# Side-chain swaps in a minibinder against a 4'-phosphopantetheinyl transferase

The target is a 4'-phosphopantetheinyl transferase family protein from Faecalibacillus.

Target sequence: MSRLMNNSNNYIDLFIFKNEGYSRNNTIKKIFNTYYGYDVQDNNILVSKLGKPFLDSNKYYFNISHSGEYVIFAVSDDEIGIDIQKMDEINLGISERFFSPYEDKFIKKCNSFKRFYIIWTIKEAYIKYSGQGLNKTLNSFIVLHYNNSYYIYDSCLRSDIVISSFDWEKEYRISICSKYKNFNLFKIE

Starting binder sequence: MTALQLFQLVLKYVRENSEGMTPEQQEELKKSIIEEYEEKFKDKDDDKRKELMEIVEAGIKFGLNR

Predicted complex (target, then binder):
């Protein structure tokens, strides 16, 4: 485990930086070289059948997401999924068709545009965590909200996962799906 | 085809075809997809066509924000 990974309770390093000409492979190489001393080459970067990039090593897992002005990059010692979305006004009439009645009710109760992006980013982070890609139908699993926390109900998976979801710079929502709750946050200038 | 199926079809297509694109190339991809689906839905009434194109545009938007 690198020095950038937190104490024994935090196995997630989350990097956030401005999107100034995003290149997936160059971002992977830069983060790992700069912060982990791992000289990643292009032939070390593999892509799963469902489109998830990964390293040809068991030591580091990562996931990347970008929206608007930001790129986020997470590193862990186990599977991880992340998503960032710039929140805006979306036509909520079409969102009724993407999600379960439970989720639709949650979205429409209050703060509907924010709540849409809460549900959306959590679903994306979970799909990325599991590596299922868009073969997973978005309404085949449910994001649950209670006691100010979010959970996944998916009859097809064991549920030792943890969902973290928070606002970034007022206009963005970030969600993390991992077996770990705590993470280190690094803002890169 | 349901609204969700259309959305996920467009989303998947965009994600499979937009990797490494510049913003200009992404705008061209978006325009191309919109033209294709406008032609595909040309025989629908105006209200239905508008509804379907909103779903297509949502698929493009979220497909580009990976």
């Amino acid at each position: 485990m690198s020095r950038l990974m937190n104490n024994s309770n935090n196995y997630i390093d989350l990097f956030i930086f401005k999107n100034e000409g995003y290149s997936r492979n160059n971002t992977i190489k830069k983060i790992f070289n700069t912060y982990y001393g791992y000289d990643v080459q292009d032939n070390n970067i593999l892509v799963s059948k469902l489109g998830k990039p990964f390293l040809d090593s068991n030591k580091y897992y990562f996931n990347i997401s970008h929206s608007g002005e930001y790129v986020i990059f997470a590193v862990s010692d186990d599977e991880i999924g992340i998503d960032i979305q710039k929140m805006d006004e979306i036509n909520l009439g079409i969102s009724e068709r993407f999600f379960s009645p439970y989720e639709d009710k949650f979205i429409k109760k209050c703060n509907s545009f924010k709540r849409f992006y809460i549900i959306w980013t959590i679903k994306e982070a979970y799909i990325k965590y599991s590596g299922q890609g868009l073969n997973k139908t978005l309404n085949s699993f449910i994001v649950l909200h209670y006691n100010n926390s979010y959970y996944i109900y998916d009859s097809c998976l064991r549920s030792d996962i943890v969902i973290s979801s928070f606002d970034w710079e007022k206009e963005y929502r970030i969600s993390i799906c991992s077996k770990y709750k705590n993470f280190n946050l690094f803002k890169i200038e | 085809m349901t609204a969700l199926q259309l959305f996920q079809l467009v989303l998947k297509y965009v994600r499979e075809n937009s990797e490494g694109m510049t913003p200009e190339q992404q705008e061209e991809l978006k325009k191309s997809i919109i033209e294709e689906y406008e032609e595909k839905f040309k025989d629908k009434d105006d209200d239905k066509r508008k509804e379907l194109m909103e779903i297509v545009e949502a698929g493009i938007k979220f497909g580009l924000n990976r």

All structures and effects here are computed rather than measured, with each effect resting on how a structure prediction model rates the interface.

## Round 1

Swapping the binder's arginine 15 to lysine and glutamate 51 to aspartate lowers predicted affinity. Position 15, in helix 1, keeps its salt bridge to target Glu124. Position 51, in helix 3, keeps its bridge to target Arg97 but stops packing against it. Preserving charge may not be enough when side chains get shorter. The starting design remains the template for further swaps.

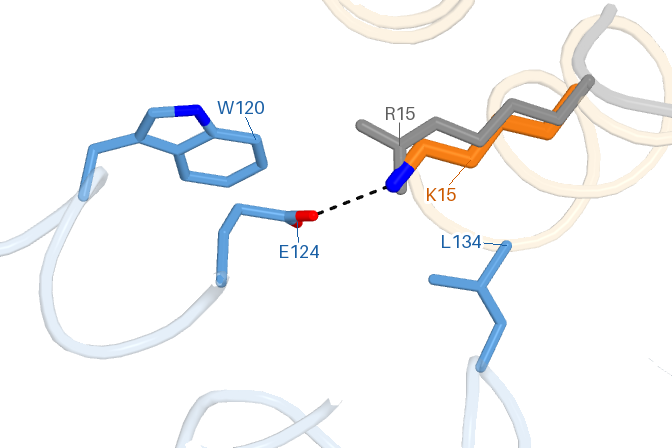
Arginine 15 to lysine near Trp120, Glu124 and Leu134, with the old side chain gray, the new one orange and target residues blue. Throughout, dashed lines are the polar contacts of just the one model drawn; the description keeps to bonds found in a majority of the models.

## Round 2

With leucine 4 to valine and isoleucine 55 to glutamate, the binder is predicted to bind far worse, and has no reliable placement. In the template, Leu4 of helix 1 nestles against target Phe98, Thr137, Leu138 and Asn139, while Ile55 of helix 3 only grazes target Arg97. Valine may be too short, or glutamate may disturb the binder's own packing. Neither swap is kept.

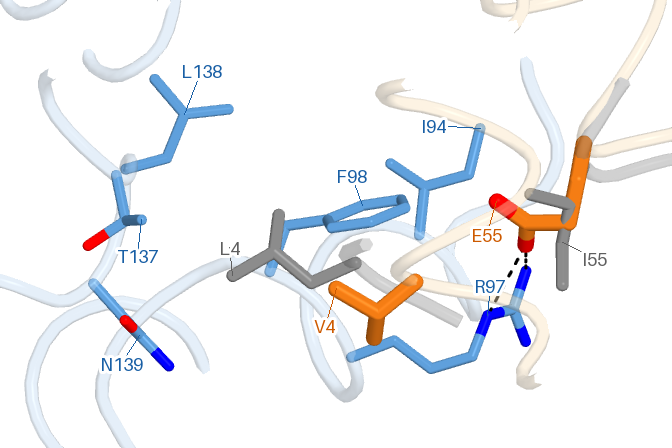
Leucine 4 to valine and isoleucine 55 to glutamate, with target Arg97, Phe98 and Leu138.

## Round 3

Asparagine 65 to aspartate and arginine 66 to alanine, in the binder's tail, are together predicted to be advantageous. Asn65 rested on target Ser67 and made a backbone hydrogen bond with target Gln85; Asp65 hydrogen-bonds to and packs against both. Ala66 keeps backbone bonds to target Ser65 and His66, losing the one to Lys128. The carboxylate plausibly suits these polar neighbours, though the swaps' effects cannot be separated. Both enter the template.

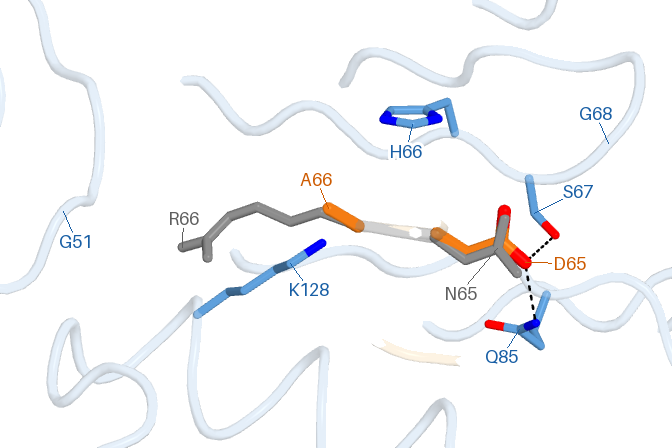
Asparagine 65 to aspartate and arginine 66 to alanine, with target His66, Ser67, Gln85 and Lys128.

## Round 4

Lysine 61 to arginine is predicted to be tolerated, with affinity about unchanged. This helix 3 position trades a salt bridge with target Asp88 for hydrogen bonds to the target's Tyr117 and Glu89 backbone. The exchange appears even, and the template keeps lysine.

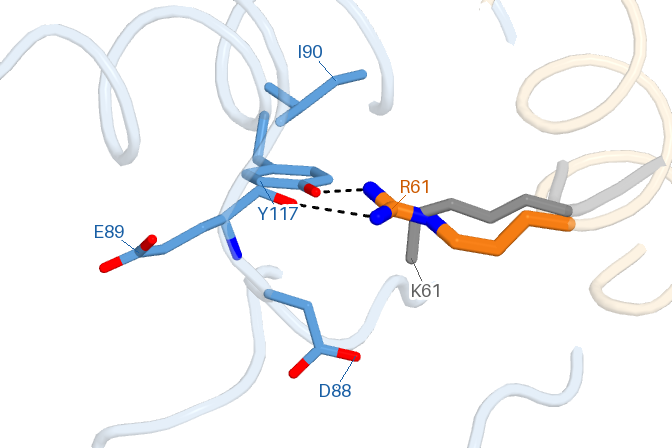
Lysine 61 to arginine, with target Asp88, Glu89 and Tyr117.

## Round 5

Predicted affinity falls with alanine 3 to phenylalanine and alanine 66 to arginine. Phe3, in helix 1, lies against target Arg97 as alanine did, and Arg66 regains its backbone bond to target Lys128. The contacts do not explain the decline. Both alanines stay.

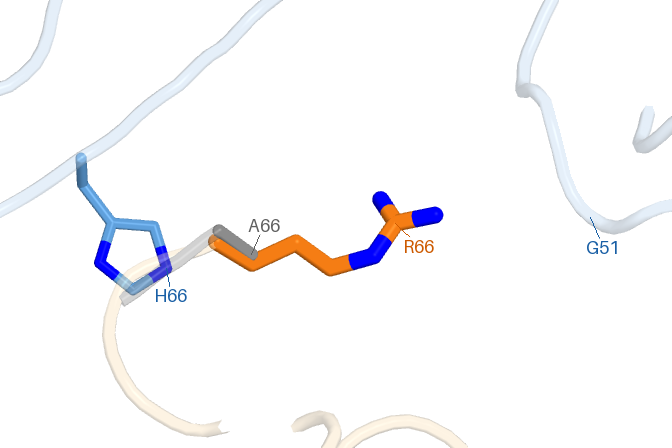
Alanine 66 to arginine, with target Gly51 and His66.

## Round 6

Alanine 58 to isoleucine and phenylalanine 62 to valine, both in helix 3, are predicted to be severely damaging, leaving no trustworthy model of the complex. Ala58 only brushed target Ile94, but Phe62 sat among target Gln85, Ile90, Phe116, Tyr117 and Trp120. Valine probably cannot fill that largely aromatic pocket, although isoleucine may also contribute. The template is unchanged.

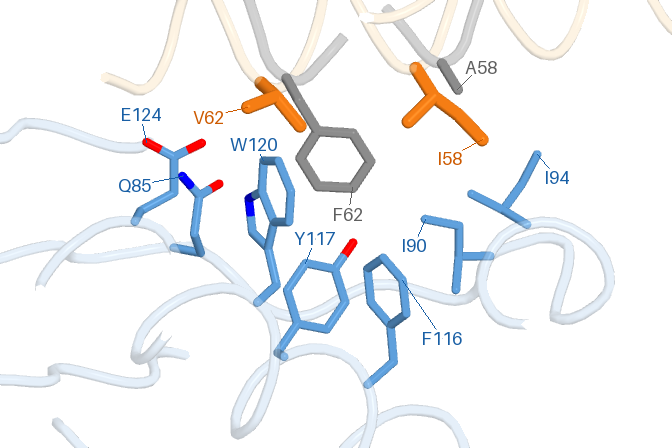
Alanine 58 to isoleucine and phenylalanine 62 to valine, with target Ile90, Ile94, Phe116, Tyr117 and Trp120.

## Round 7

A binder carrying leucine 4 to tyrosine and phenylalanine 7 to leucine is predicted to bind worse. Tyr4 gains a hydrogen bond to the backbone of target Lys136 but leaves Asn139. Leu7 keeps target Phe98 while losing Trp120 and Leu138.

Nearby, binder Gln8 loses its bonds to the backbone of target Lys136 and Leu138. The bulky tyrosine may be displacing it from that loop, and small packing gains elsewhere do not seem to compensate. Both swaps are dropped.

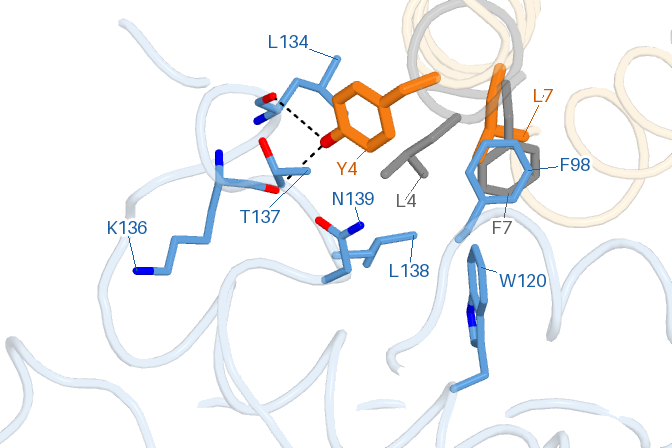
Leucine 4 to tyrosine and phenylalanine 7 to leucine, with target Phe98, Trp120, Lys136 and Leu138.

## Round 8

Combining isoleucine 55 to glutamine with phenylalanine 62 to valine makes predicted affinity fall sharply, and the binding position becomes uncertain. Ile55 had only glancing contact with target Arg97 and Phe98, so removing the Phe62 ring from its pocket is the likelier cause. Still, this also echoes round 2, where position 55 became polar. The template stands.

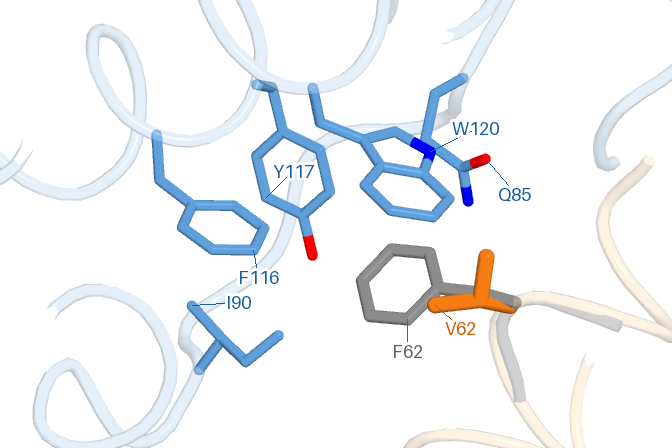
Phenylalanine 62 to valine, overlaid on the template's pose, with target Ile90, Phe116, Tyr117 and Trp120.

## Round 9

Phenylalanine 7 to leucine, paired with leucine 11 to methionine, raises predicted affinity. Leu7 gives up target Leu138 but holds Phe98 and Trp120. Met11, one helical turn along, keeps target Leu134 and also reaches Trp120, while binder Ile55 settles against target Ile94.

Flexible methionine may complement the smaller leucine around the tryptophan. Leu7 also appeared in round 7, so its value may depend on its neighbours. Both swaps are carried forward.

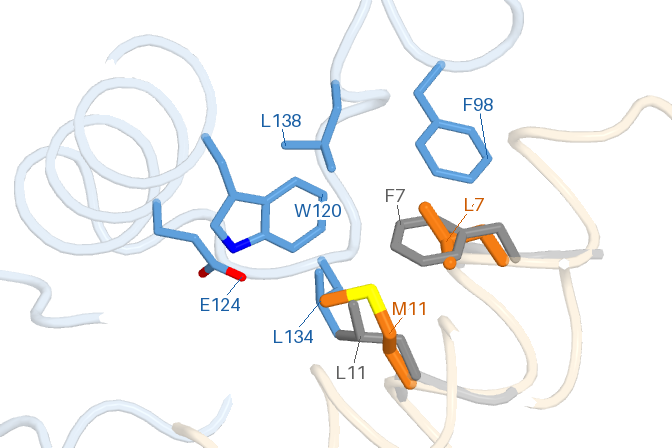
Phenylalanine 7 to leucine and leucine 11 to methionine, with target Phe98, Trp120, Leu134 and Leu138.

## Round 10

On its own, aspartate 65 to tyrosine is predicted to be damaging. Tyrosine still touches target Ser67 and makes a backbone bond with target Gln85, but the hydrogen bond to Ser67 disappears, as does binder Ala66's backbone bond to target Ser65. A compact hydrogen-bond acceptor seems to seat the tail better than a large ring. Asp65 stays.

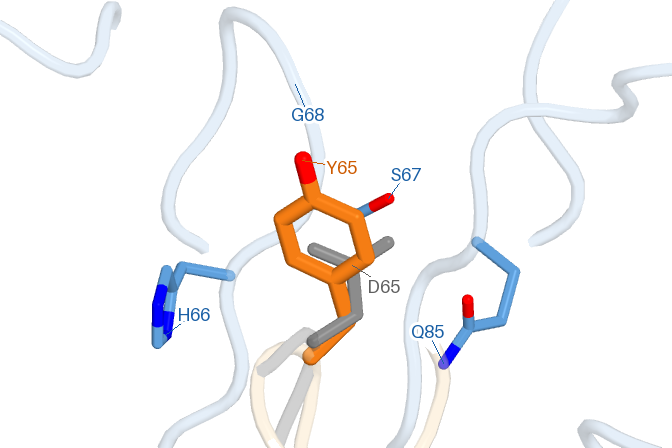
Aspartate 65 to tyrosine, with target His66, Ser67 and Gln85.

## Round 11

The design with arginine 15 to lysine and lysine 48 to arginine is predicted to bind much worse, with no dependable docked arrangement. Arg15 paired with target Glu124 and leaned on Leu134, a double role lysine may fill poorly. Lys48, in helix 3, sat near the like-charged target Arg97, and arginine would keep that repulsion. Why such conservative swaps cost so much is unclear. Neither is adopted.

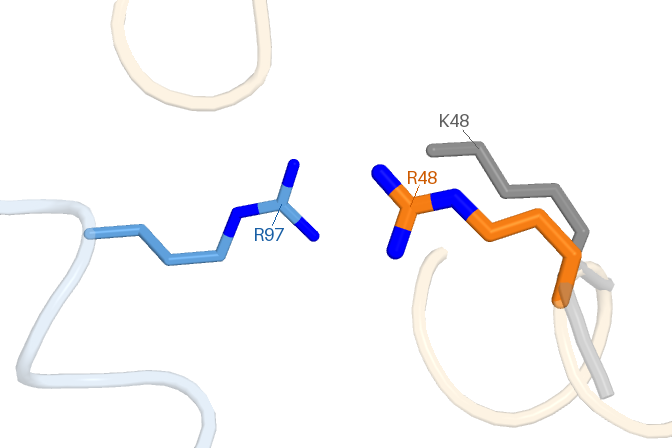
Lysine 48 to arginine, overlaid on the template's pose, with target Arg97.

## Round 12

Predicted affinity drops steeply with arginine 15 to alanine and phenylalanine 62 to asparagine. The binder docks differently: Ala15 has no consistent partner, and Asn62 leaves the aromatic pocket to touch target Ile94 and hydrogen-bond to target Asn91. Losing a salt bridge and a hydrophobic anchor together probably unseats it. The template keeps Arg15 and Phe62.

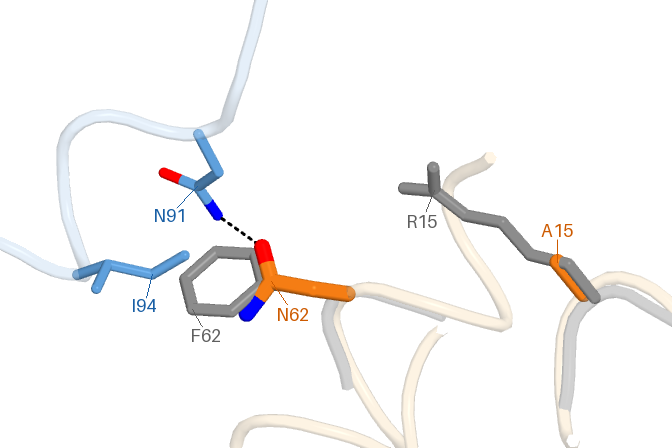
Arginine 15 to alanine and phenylalanine 62 to asparagine, with the earlier binder overlaid on the variant's pose, near target Asn91 and Ile94.

## Round 13

Alanine 58 to leucine is predicted to bind better. Alanine made no lasting contact, whereas leucine reaches target Ile90 and Phe98. Binder Glu51 and Glu54 now also rest on target Ile94, and contact with target Thr137 passes from binder Leu4 to Gln8.

Leucine appears to fill a hydrophobic gap. Isoleucine at this position in round 6 came with the loss of Phe62, so that result says little about the room available here. Leu58 joins the template.

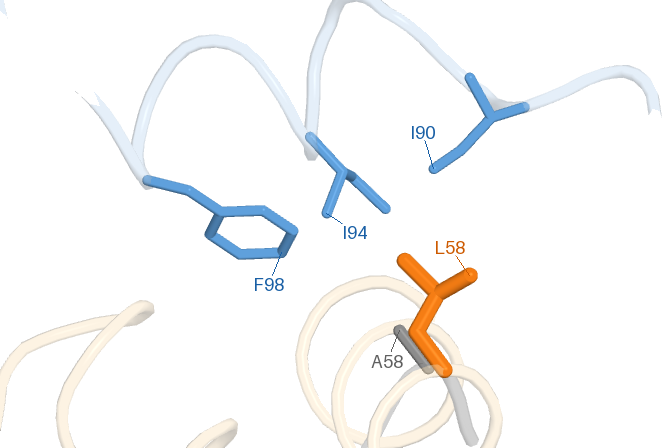
Alanine 58 to leucine, with target Ile90, Ile94 and Phe98.

## Round 14

Glutamine 8 to leucine with alanine 66 to aspartate is predicted to be highly damaging. Gln8 hydrogen-bonded to the backbone of target Leu134, Lys136 and Leu138; leucine has no amide for this and merely touches Leu138. Binder Lys12 also loses its hold on target Leu134 and Asn135. Asp66 preserves the tail's backbone bonds, which points toward position 8, though the added charge could matter too. Both swaps are discarded.

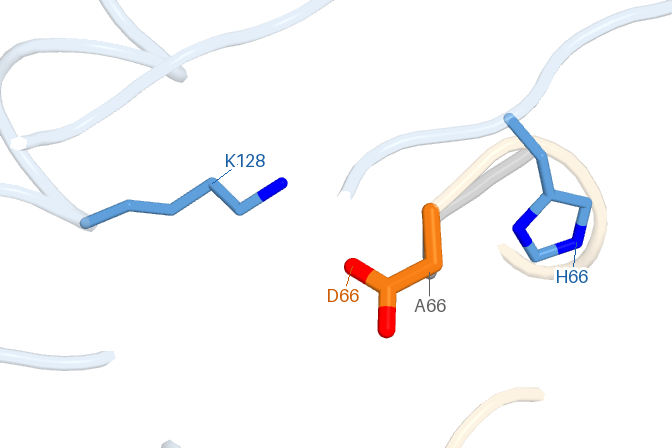
Alanine 66 to aspartate, with target His66 and Lys128.

## Round 15

Arginine 15 to isoleucine and leucine 64 to glutamate bring a large fall in predicted affinity. Ile15 cannot pair with target Glu124 and hardly reaches Leu134. Glu64, at the end of helix 3, gains a backbone bond with target His66, which leucine only skimmed. Meanwhile binder Ala66 loses its bond to target Ser65 and alters its bonding to His66. Either the missing salt bridge or the rearranged tail could be responsible. The template is retained.

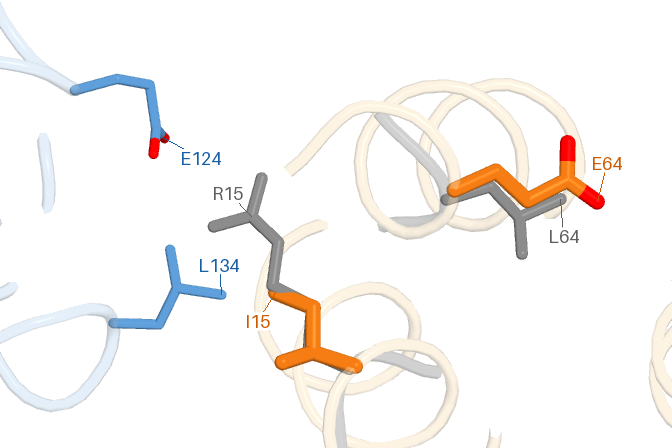
Arginine 15 to isoleucine and leucine 64 to glutamate, with target Glu124 and Leu134.

## Round 16

After glutamate 19 to leucine and glutamate 54 to aspartate, the binder is predicted to bind worse. Leu19, in a loop, still lies against target Arg24 but offers no opposite charge. Asp54, in helix 3, seems too short to keep glutamate's hydrogen bond to target Asn91 or its packing on Ile94. Binder Phe62 also slips from target Ile90. Both glutamates stay.

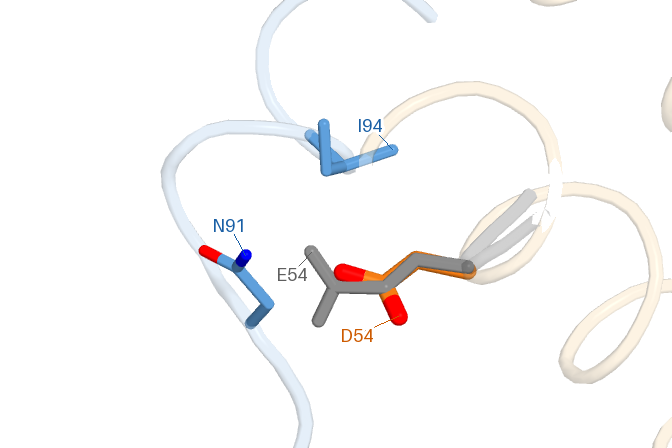
Glutamate 54 to aspartate, with target Asn91 and Ile94.

## What this target wants from a binder

The best design is the template from round 13, which has a confidently modelled interface and is predicted to bind far better than the start. It carries phenylalanine 7 to leucine, leucine 11 to methionine, alanine 58 to leucine, asparagine 65 to aspartate and arginine 66 to alanine.

Final binder sequence: MTALQLLQLVMKYVRENSEGMTPEQQEELKKSIIEEYEEKFKDKDDDKRKELMEIVELGIKFGLDA

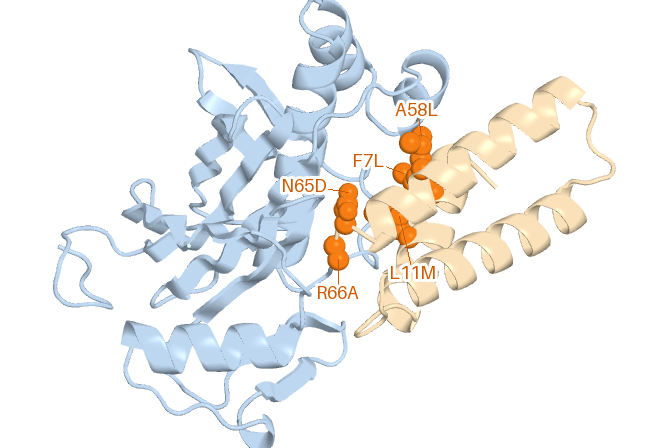
The final complex, with the target pale blue, the binder pale orange and side chains that differ from the start as orange spheres.

The predictions favor a hydrophobic face that fits closely. Binder Phe62 occupies the pocket of target Phe116, Tyr117 and Trp120, and binder Leu58 spans target Ile90 and Phe98. On helix 1, Leu4, Leu7 and Met11 together cover the target's Phe98, Trp120, Leu134 and Leu138.

Around this face, they favor polar side chains of the right reach: Gln8 for the backbone of the target's 134–138 loop, Arg15 for target Glu124, Glu51 for target Arg97 and Glu54 for target Asn91. The tail does best with compact Asp65 beside target Ser67 and Gln85, followed by a small Ala66 that binds through its backbone. Position 61 accepts lysine or arginine.

The predictions argue against shrinking Phe62, replacing Arg15 or Gln8, making position 55 polar, shortening the glutamates at 51 and 54, and placing tyrosine at 4 or 65. Only the swaps at 58, 61 and 65 were tested alone, so the other preferences are inferences from paired changes.